# Side-chain swaps in a minibinder for an Rrf2 family protein

The target is an Rrf2 family protein from Micromonosporaceae, possibly a single domain of it. Its binding site is a largely helical surface with nonpolar side chains, charged residues and adjoining loops. The binder has 82 residues in two helices joined by a loop.

Target sequence: MIRQVGPIPVRTDYAVRALATLAAHAPASVKAQLLAETHHIPLSYLYDVLSDLRRSELVHSQRGTDGGFTLTRAPSEITLGDVVRALDGAPGSGPPLRQRNESPDGLALRLQELWTAADTATMRVWDGVTLADLTGDRG

Starting binder: HDEDEDERKLAKLFRNLLKQFDEAFDDALKALQKILKEMGDVSEEEIKEILEEFGEKFGNHQAFMFRLRDFAEEFRRERRRG

The predicted pose of the binder on its target:
Amino acid sequence: MIRQVGPIPVRTDYAVRALATLAAHAPASVKAQLLAETHHIPLSYLYDVLSDLRRSELVHSQRGTDGGFTLTRAPSEITLGDVVRALDGAPGSGPPLRQRNESPDGLALRLQELWTAADTATMRVWDGVTLADLTGDRG
Amino acid sequence: HDEDEDERKLAKLFRNLLKQFDEAFDDALKALQKILKEMGDVSEEEIKEILEEFGEKFGNHQAFMFRLRDFAEEFRRERRRG
């Protein structure tokens, strides 16, 4: 058992659950309340997640009294990397930082470069998996 | 029929993901060890902190992968039941 594992990214888990449910109901839209009830997610937290997904153009929202959500594209066109970037930012889209701390021995810079490379490598893994791969939507 | 094939395909997907993640982890660990050797004067306390941070980063991704596998298995099972 790995006890040193840090907090599991709850936002990303909830996002994947919501997106998978939208995929299963397509082309019908699904209200946030149903998503929250289905996955036992506090509704206000789910709205924050859905807001990030909408800003990243992974979902559409319908305005009005029947407000609901749909995917913007086929589940085979949405990667898990897309979801991670929508919630946590795009780690490989450019150097996000300047050196705030100029270590006299250069350790901080070399560690930052290592963590950036590690993030890029792990995102490449997540970019190899689609929502369709998870849901098994092929027949 | 072929509902067991869906389970095998899902298992293969996550086995391949785990392999790719392990390769990325191994490459990163080797790079870290090289940095620590080249710096030469990193204290034992600093090394411990760096290794803990490194382990936490990869542990978070691994934990997420296992949550996804569990979700995908549950999700597909429920869709097969109707």

All structures and binding outcomes here are computed by a model, and none is measured. Each variant is built from and compared with the incumbent, the best design so far. Swaps are always in the binder.

## L17S + F71P

Binder L17, in helix 1, rests on target V129, and F71, in helix 2, covers target V16, R17 and A20. The variant is predicted to bind far more weakly. Both new residues only graze the target. Lost nonpolar contact and a proline-disrupted helix are plausible causes.

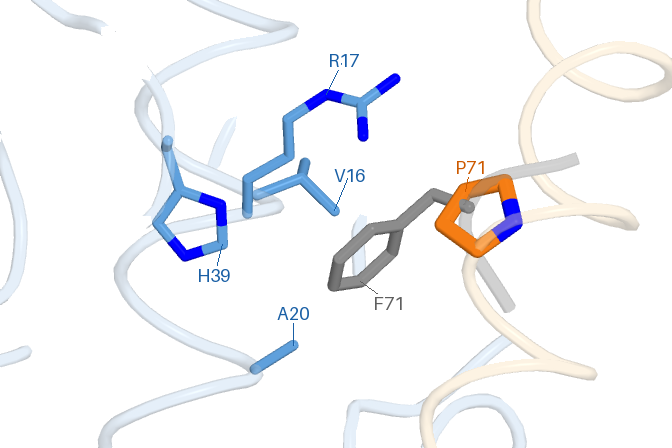
F71P near target V16, R17 and A20, with the old side chain gray, the new one orange and target residues blue. In every panel, a dashed line is a polar contact in that particular model; a bond that most other predictions lack is treated as absent in the text.

## F54Y + E56K

In helix 2, F54 brushes target W115 and E56 brushes target Q4. The modelled interface is essentially unchanged. Y54 packs against target W115 and A118, while K56 makes no lasting contact. Binder F58 loses its packing, which may offset the gain.

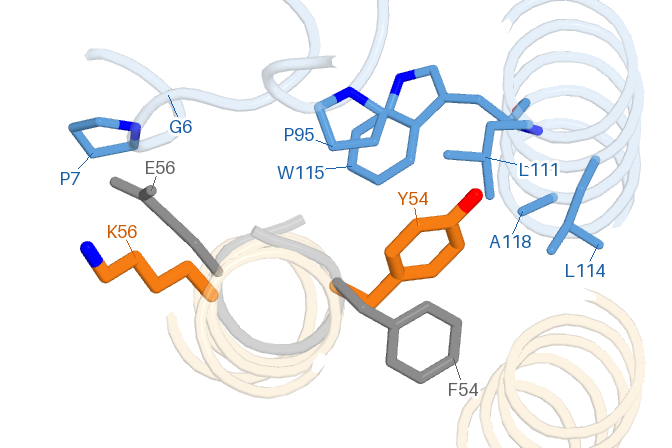
F54Y + E56K with target L114, W115 and A118.

## L68S + A72P

Helix 2 residue L68 contacts target V16 and W126, and A72 contacts target L134. The modelled interface deteriorates sharply. The binder can no longer be placed with confidence, so its contacts are unknown. Serine removes nonpolar bulk and proline breaks backbone hydrogen bonding; either could be responsible.

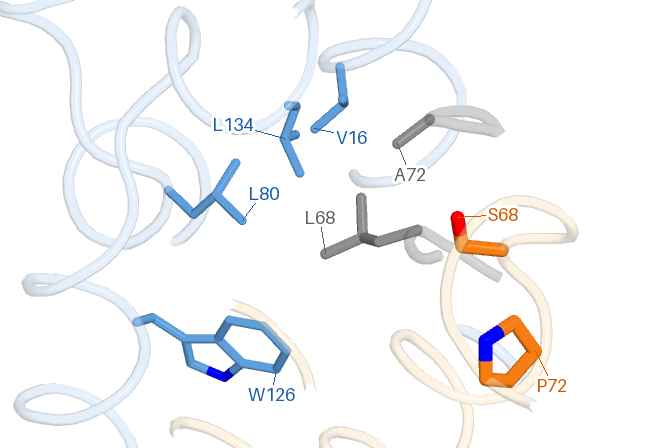
L68S + A72P, superimposed on the incumbent, with target V16, W126 and L134.

## F58T + G59W

F58 lies against target A118 and T122, whereas its helix 2 neighbor G59 has no regular partner. Predicted binding holds level. Neither replacement engages the target, but binder F25 now reaches target T122, perhaps compensating for the missing ring.

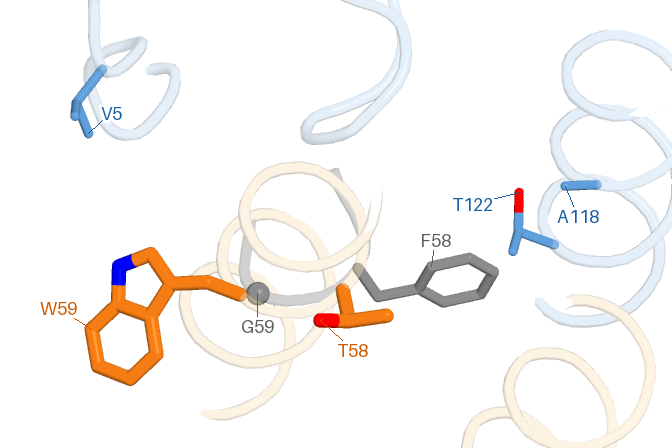
F58T + G59W with target V5, A118 and T122.

## F14R + E53N

F14, in helix 1, sits on target L134, and E53, in helix 2, on target W115. This pair is computed to be highly unfavorable, and no reliable binding geometry emerges. A charge in place of a ring at a nonpolar contact is a likely cause, though E53N may contribute.

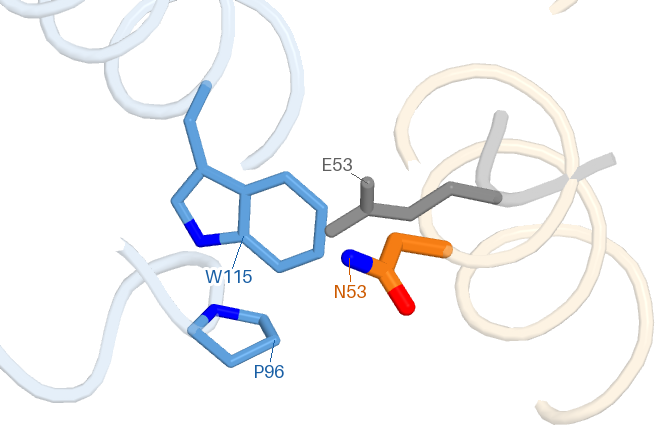
E53N with target P96 and W115.

## E38N + F71S

E38, in helix 1, forms a salt bridge with target R110, and F71 covers target V16, R17 and A20. The variant is inferior by the score. The bridge disappears, and S71 hydrogen-bonds to target D13 and R17 but leaves V16 and A20. The new polar bonds apparently cannot repay these losses.

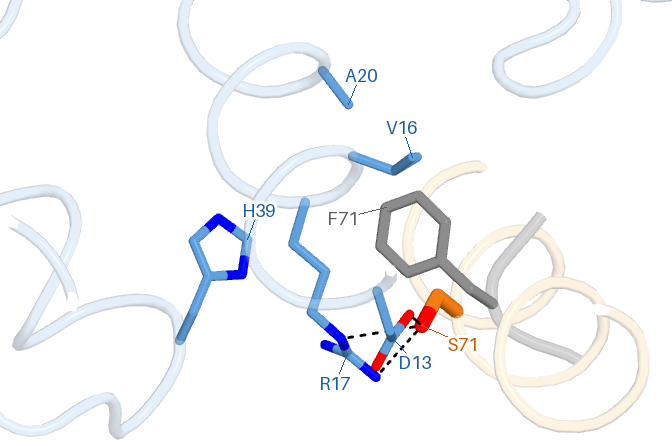
F71S with target D13, V16, R17 and A20.

## H61N + F71L

H61, in helix 2, packs against target T122 and hydrogen-bonds to target W126; F71 occupies the V16, R17 and A20 patch. Much weaker binding is predicted. The binder shifts, N61 hardly reaches T122, and L71 has no stable contact. Removing both rings may leave helix 2 poorly anchored.

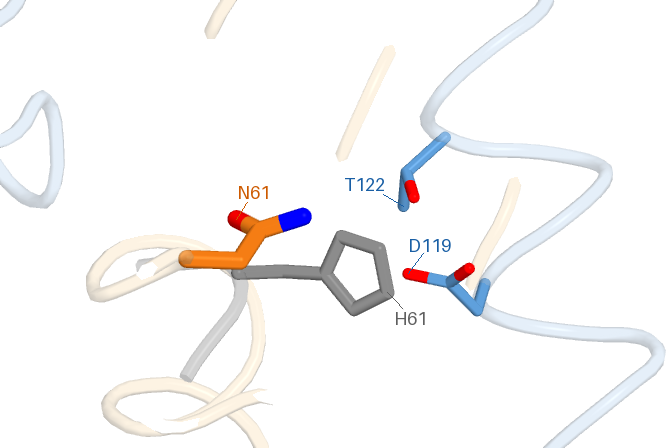
H61N with target D119 and T122, the two designs superimposed.

## F21L + L68M

F21, in helix 1, contacts target T122, and L68 contacts target V16 and W126. The modelled interface improves, making this variant the incumbent. L21 touches the target only lightly. M68 keeps V16 and reaches target D13 and L80, while binder H61 gains packing on W126. Flexible, nonpolar methionine may fit this space better than branched leucine, but the two swaps are not tested separately.

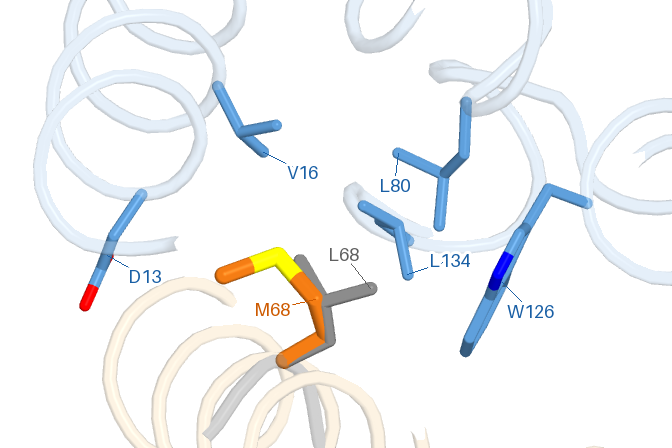
L68M with target D13, V16, L80 and W126.

## L17Y + E46L

L17 rests on target V129, and E46, in helix 2, packs and forms a salt bridge with target R98. The variant is comparable by the score and is not kept. Y17 retains V129 and hydrogen-bonds to target D133 and the G128 backbone, while L46 loses the bridge. Gain and loss may cancel.

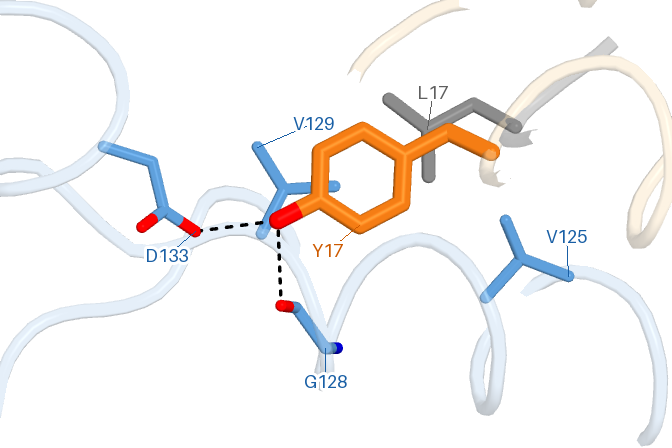
L17Y with target G128, V129 and D133.

## A28V + R76I

A28, in helix 1, skims target L114 and A118. R76, in helix 2, hydrogen-bonds to the backbone of target D133 and L134 and packs on T135 and G136. The pair is expected neither to help nor to hurt. V28 fits more closely against L114 and A118, possibly balancing the loss of contact at I76.

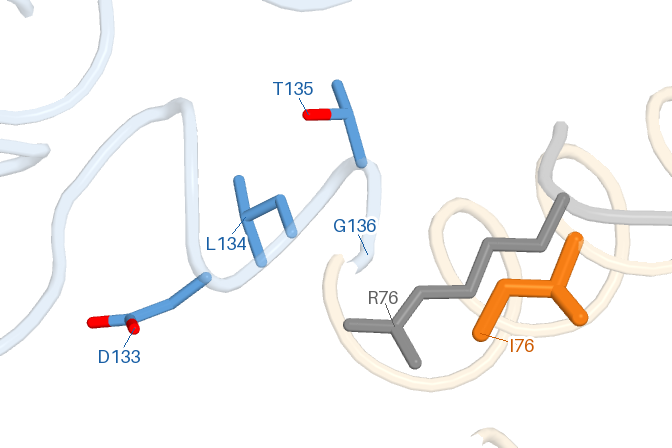
R76I with target D133, L134, T135 and G136.

## A24R + E38I

Binder A24, in helix 1, lightly touches target A121, and E38 pairs with target R110. The swaps are computed to be neutral. R24 lies along target A121 and V125, while I38 disengages. The R110 bridge thus seems dispensable, which points to F71S as the costlier swap in E38N + F71S.

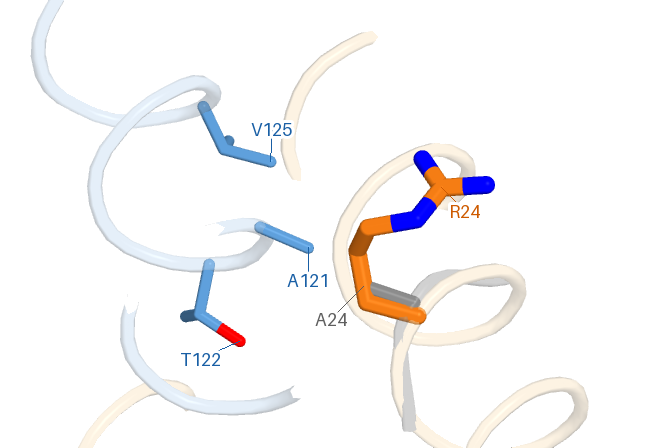
A24R with target A121, T122 and V125.

## F71Y + R76K

F71 covers target V16, R17 and A20, and R76 binds the backbone of target D133 and L134. The variant is predicted to bind more weakly. Y71 loses V16, and K76 keeps only its packing on target T135. Since R76I is tolerated in another pairing, the likelier problem is tyrosine's hydroxyl at a partly nonpolar patch.

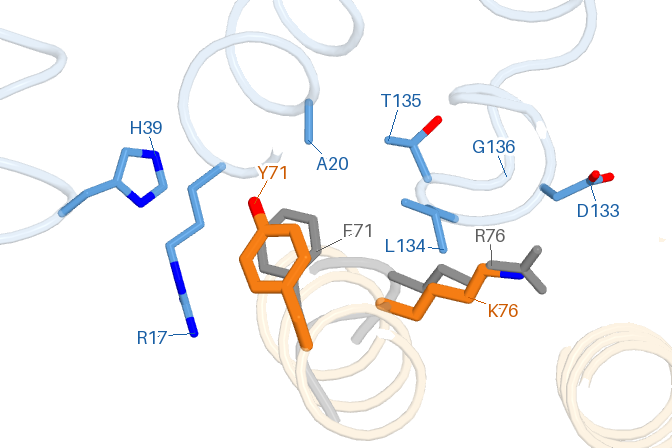
F71Y + R76K with target R17, A20, D133, L134 and T135.

## D6M + F64R

D6, in helix 1, has no consistent contact, while F64, in helix 2, packs against target T12, V84 and W126. The swaps are expected to hurt badly. The binder moves, bringing M6 onto target A20 and leaving R64 without a partner. Charged arginine probably cannot occupy the ring's largely nonpolar site.

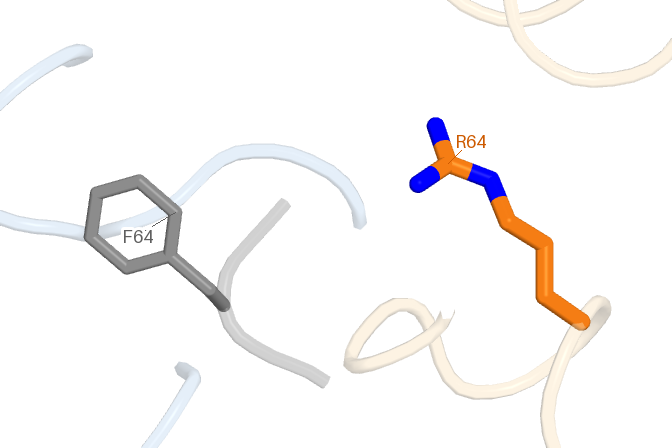
F64R, with the two designs superimposed.

## Q20L + E53I

Q20, in helix 1, lies on target V125, and E53 now only brushes target W115 and nearby residues. Predicted binding stays about the same. L20 keeps V125, and I53 packs on target P96 and W115. Neither position appears to need a polar group, which suggests that F14R drives the loss in F14R + E53N.

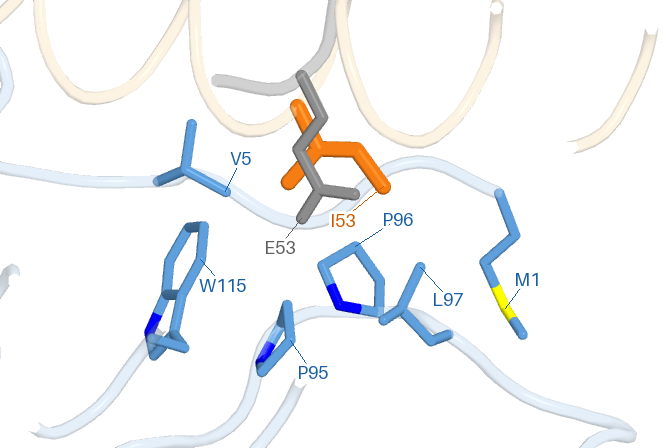
E53I with target P95, P96, L97 and W115.

## L13Y + F71M

Binder L13, in helix 1, contacts target D133, and F71 spans target V16, R17 and A20. The modelled interface deteriorates. Y13 adds a hydrogen bond to D133, but M71 misses A20, and binder F14 loses target L134. Methionine seems unable to cover the patch as the flat ring does.

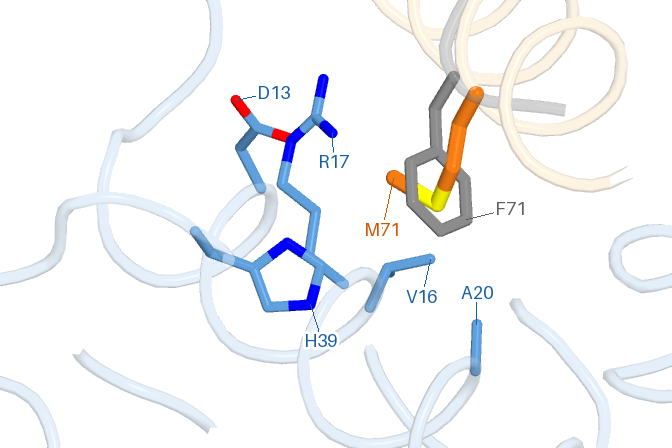
F71M with target V16, R17 and A20.

## E46K + R76E

These swaps reverse two charges: E46 pairs with target R98, and R76 binds the backbone of target D133 and L134. The variant ties with the incumbent by the score. K46 settles on target L107, and E76 has no steady partner. As with E46L and R76I, the original polar contacts appear to contribute little.

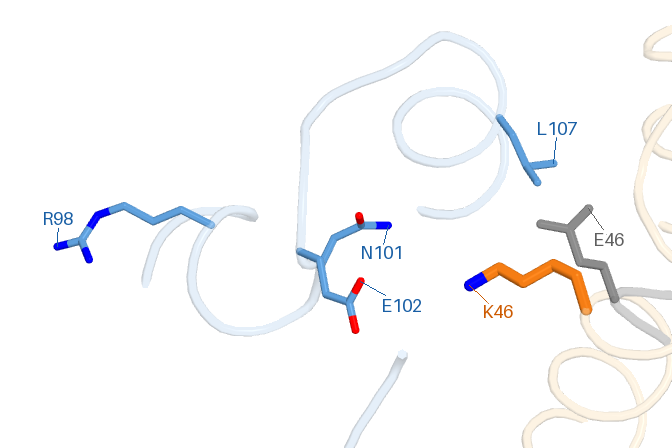
E46K with target R98 and L107.

## L17Q + K57Y

L17 rests on target V129. K57, in helix 2, packs on target W115 and forms a salt bridge with D119. The variant is predicted to bind more tightly and becomes the incumbent. Q17 retains V129 and hydrogen-bonds to the target V125 backbone. Y57 gives up the bridge but keeps W115, and both packs on and hydrogen-bonds to target T122. Binder F54 and F58 also gain packing. Adding hydrogen bonds while preserving nonpolar contact may explain the gain, which cannot be assigned to either swap alone.

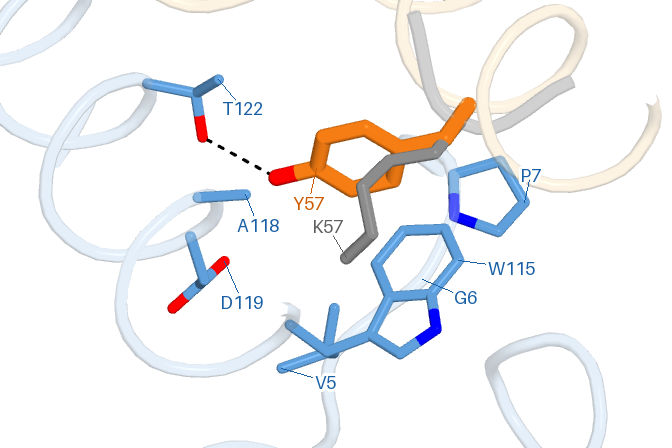
K57Y with target W115, D119 and T122.

## L32K + F75P

L32, in helix 1, contacts target L114, and F75, in helix 2, covers target A20, T21, A24 and T135. The pair is computed to be unfavorable. K32 still lies against L114, but P75 loses all four contacts. The missing ring and a distorted helix are likely causes, although the new charge may also cost something.

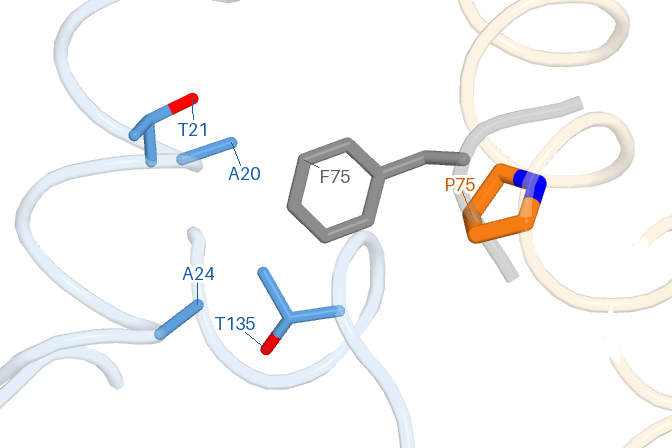
F75P with target A20, T21, A24 and T135.

## The final design

The best design carries F21L + L68M and L17Q + K57Y. It is superior to the starting binder by the score, and its interface is predicted with confidence.

Final binder: HDEDEDERKLAKLFRNQLKQLDEAFDDALKALQKILKEMGDVSEEEIKEILEEFGEYFGNHQAFMFRMRDFAEEFRRERRRG

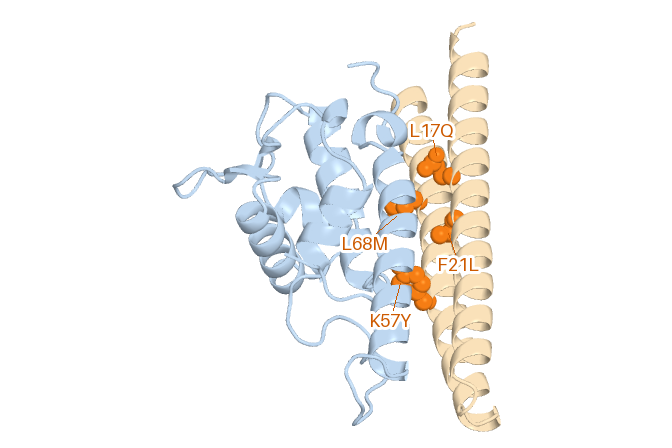
The final complex, with the target pale blue, the binder pale orange and the changed side chains as orange spheres.

## What the predictions favor

The predictions favor large, uncharged side chains along binder helix 2. The best evidence is for F71 over target V16, R17 and A20: variants with proline, serine, leucine, tyrosine or methionine there all fare worse, though each carries a second swap. More tentatively, the predictions favor keeping F64 and H61 beside target W126, F75 over target A20 and T135, and F14, in helix 1, on target L134.

Binder position 68 appears to suit a flexible nonpolar residue such as methionine, reaching target V16 and L80. At binder positions 17 and 57, the favored pair is glutamine and tyrosine, which combine packing with hydrogen bonds to target V125 and T122, respectively.

Binder positions 38, 46 and 76 can give up their polar contacts at little predicted cost, and even the ring at 58 seems replaceable. The changes to avoid are prolines in the contacting stretch of helix 2, arginine in place of F14 or F64, and small polar residues at 68 or 71.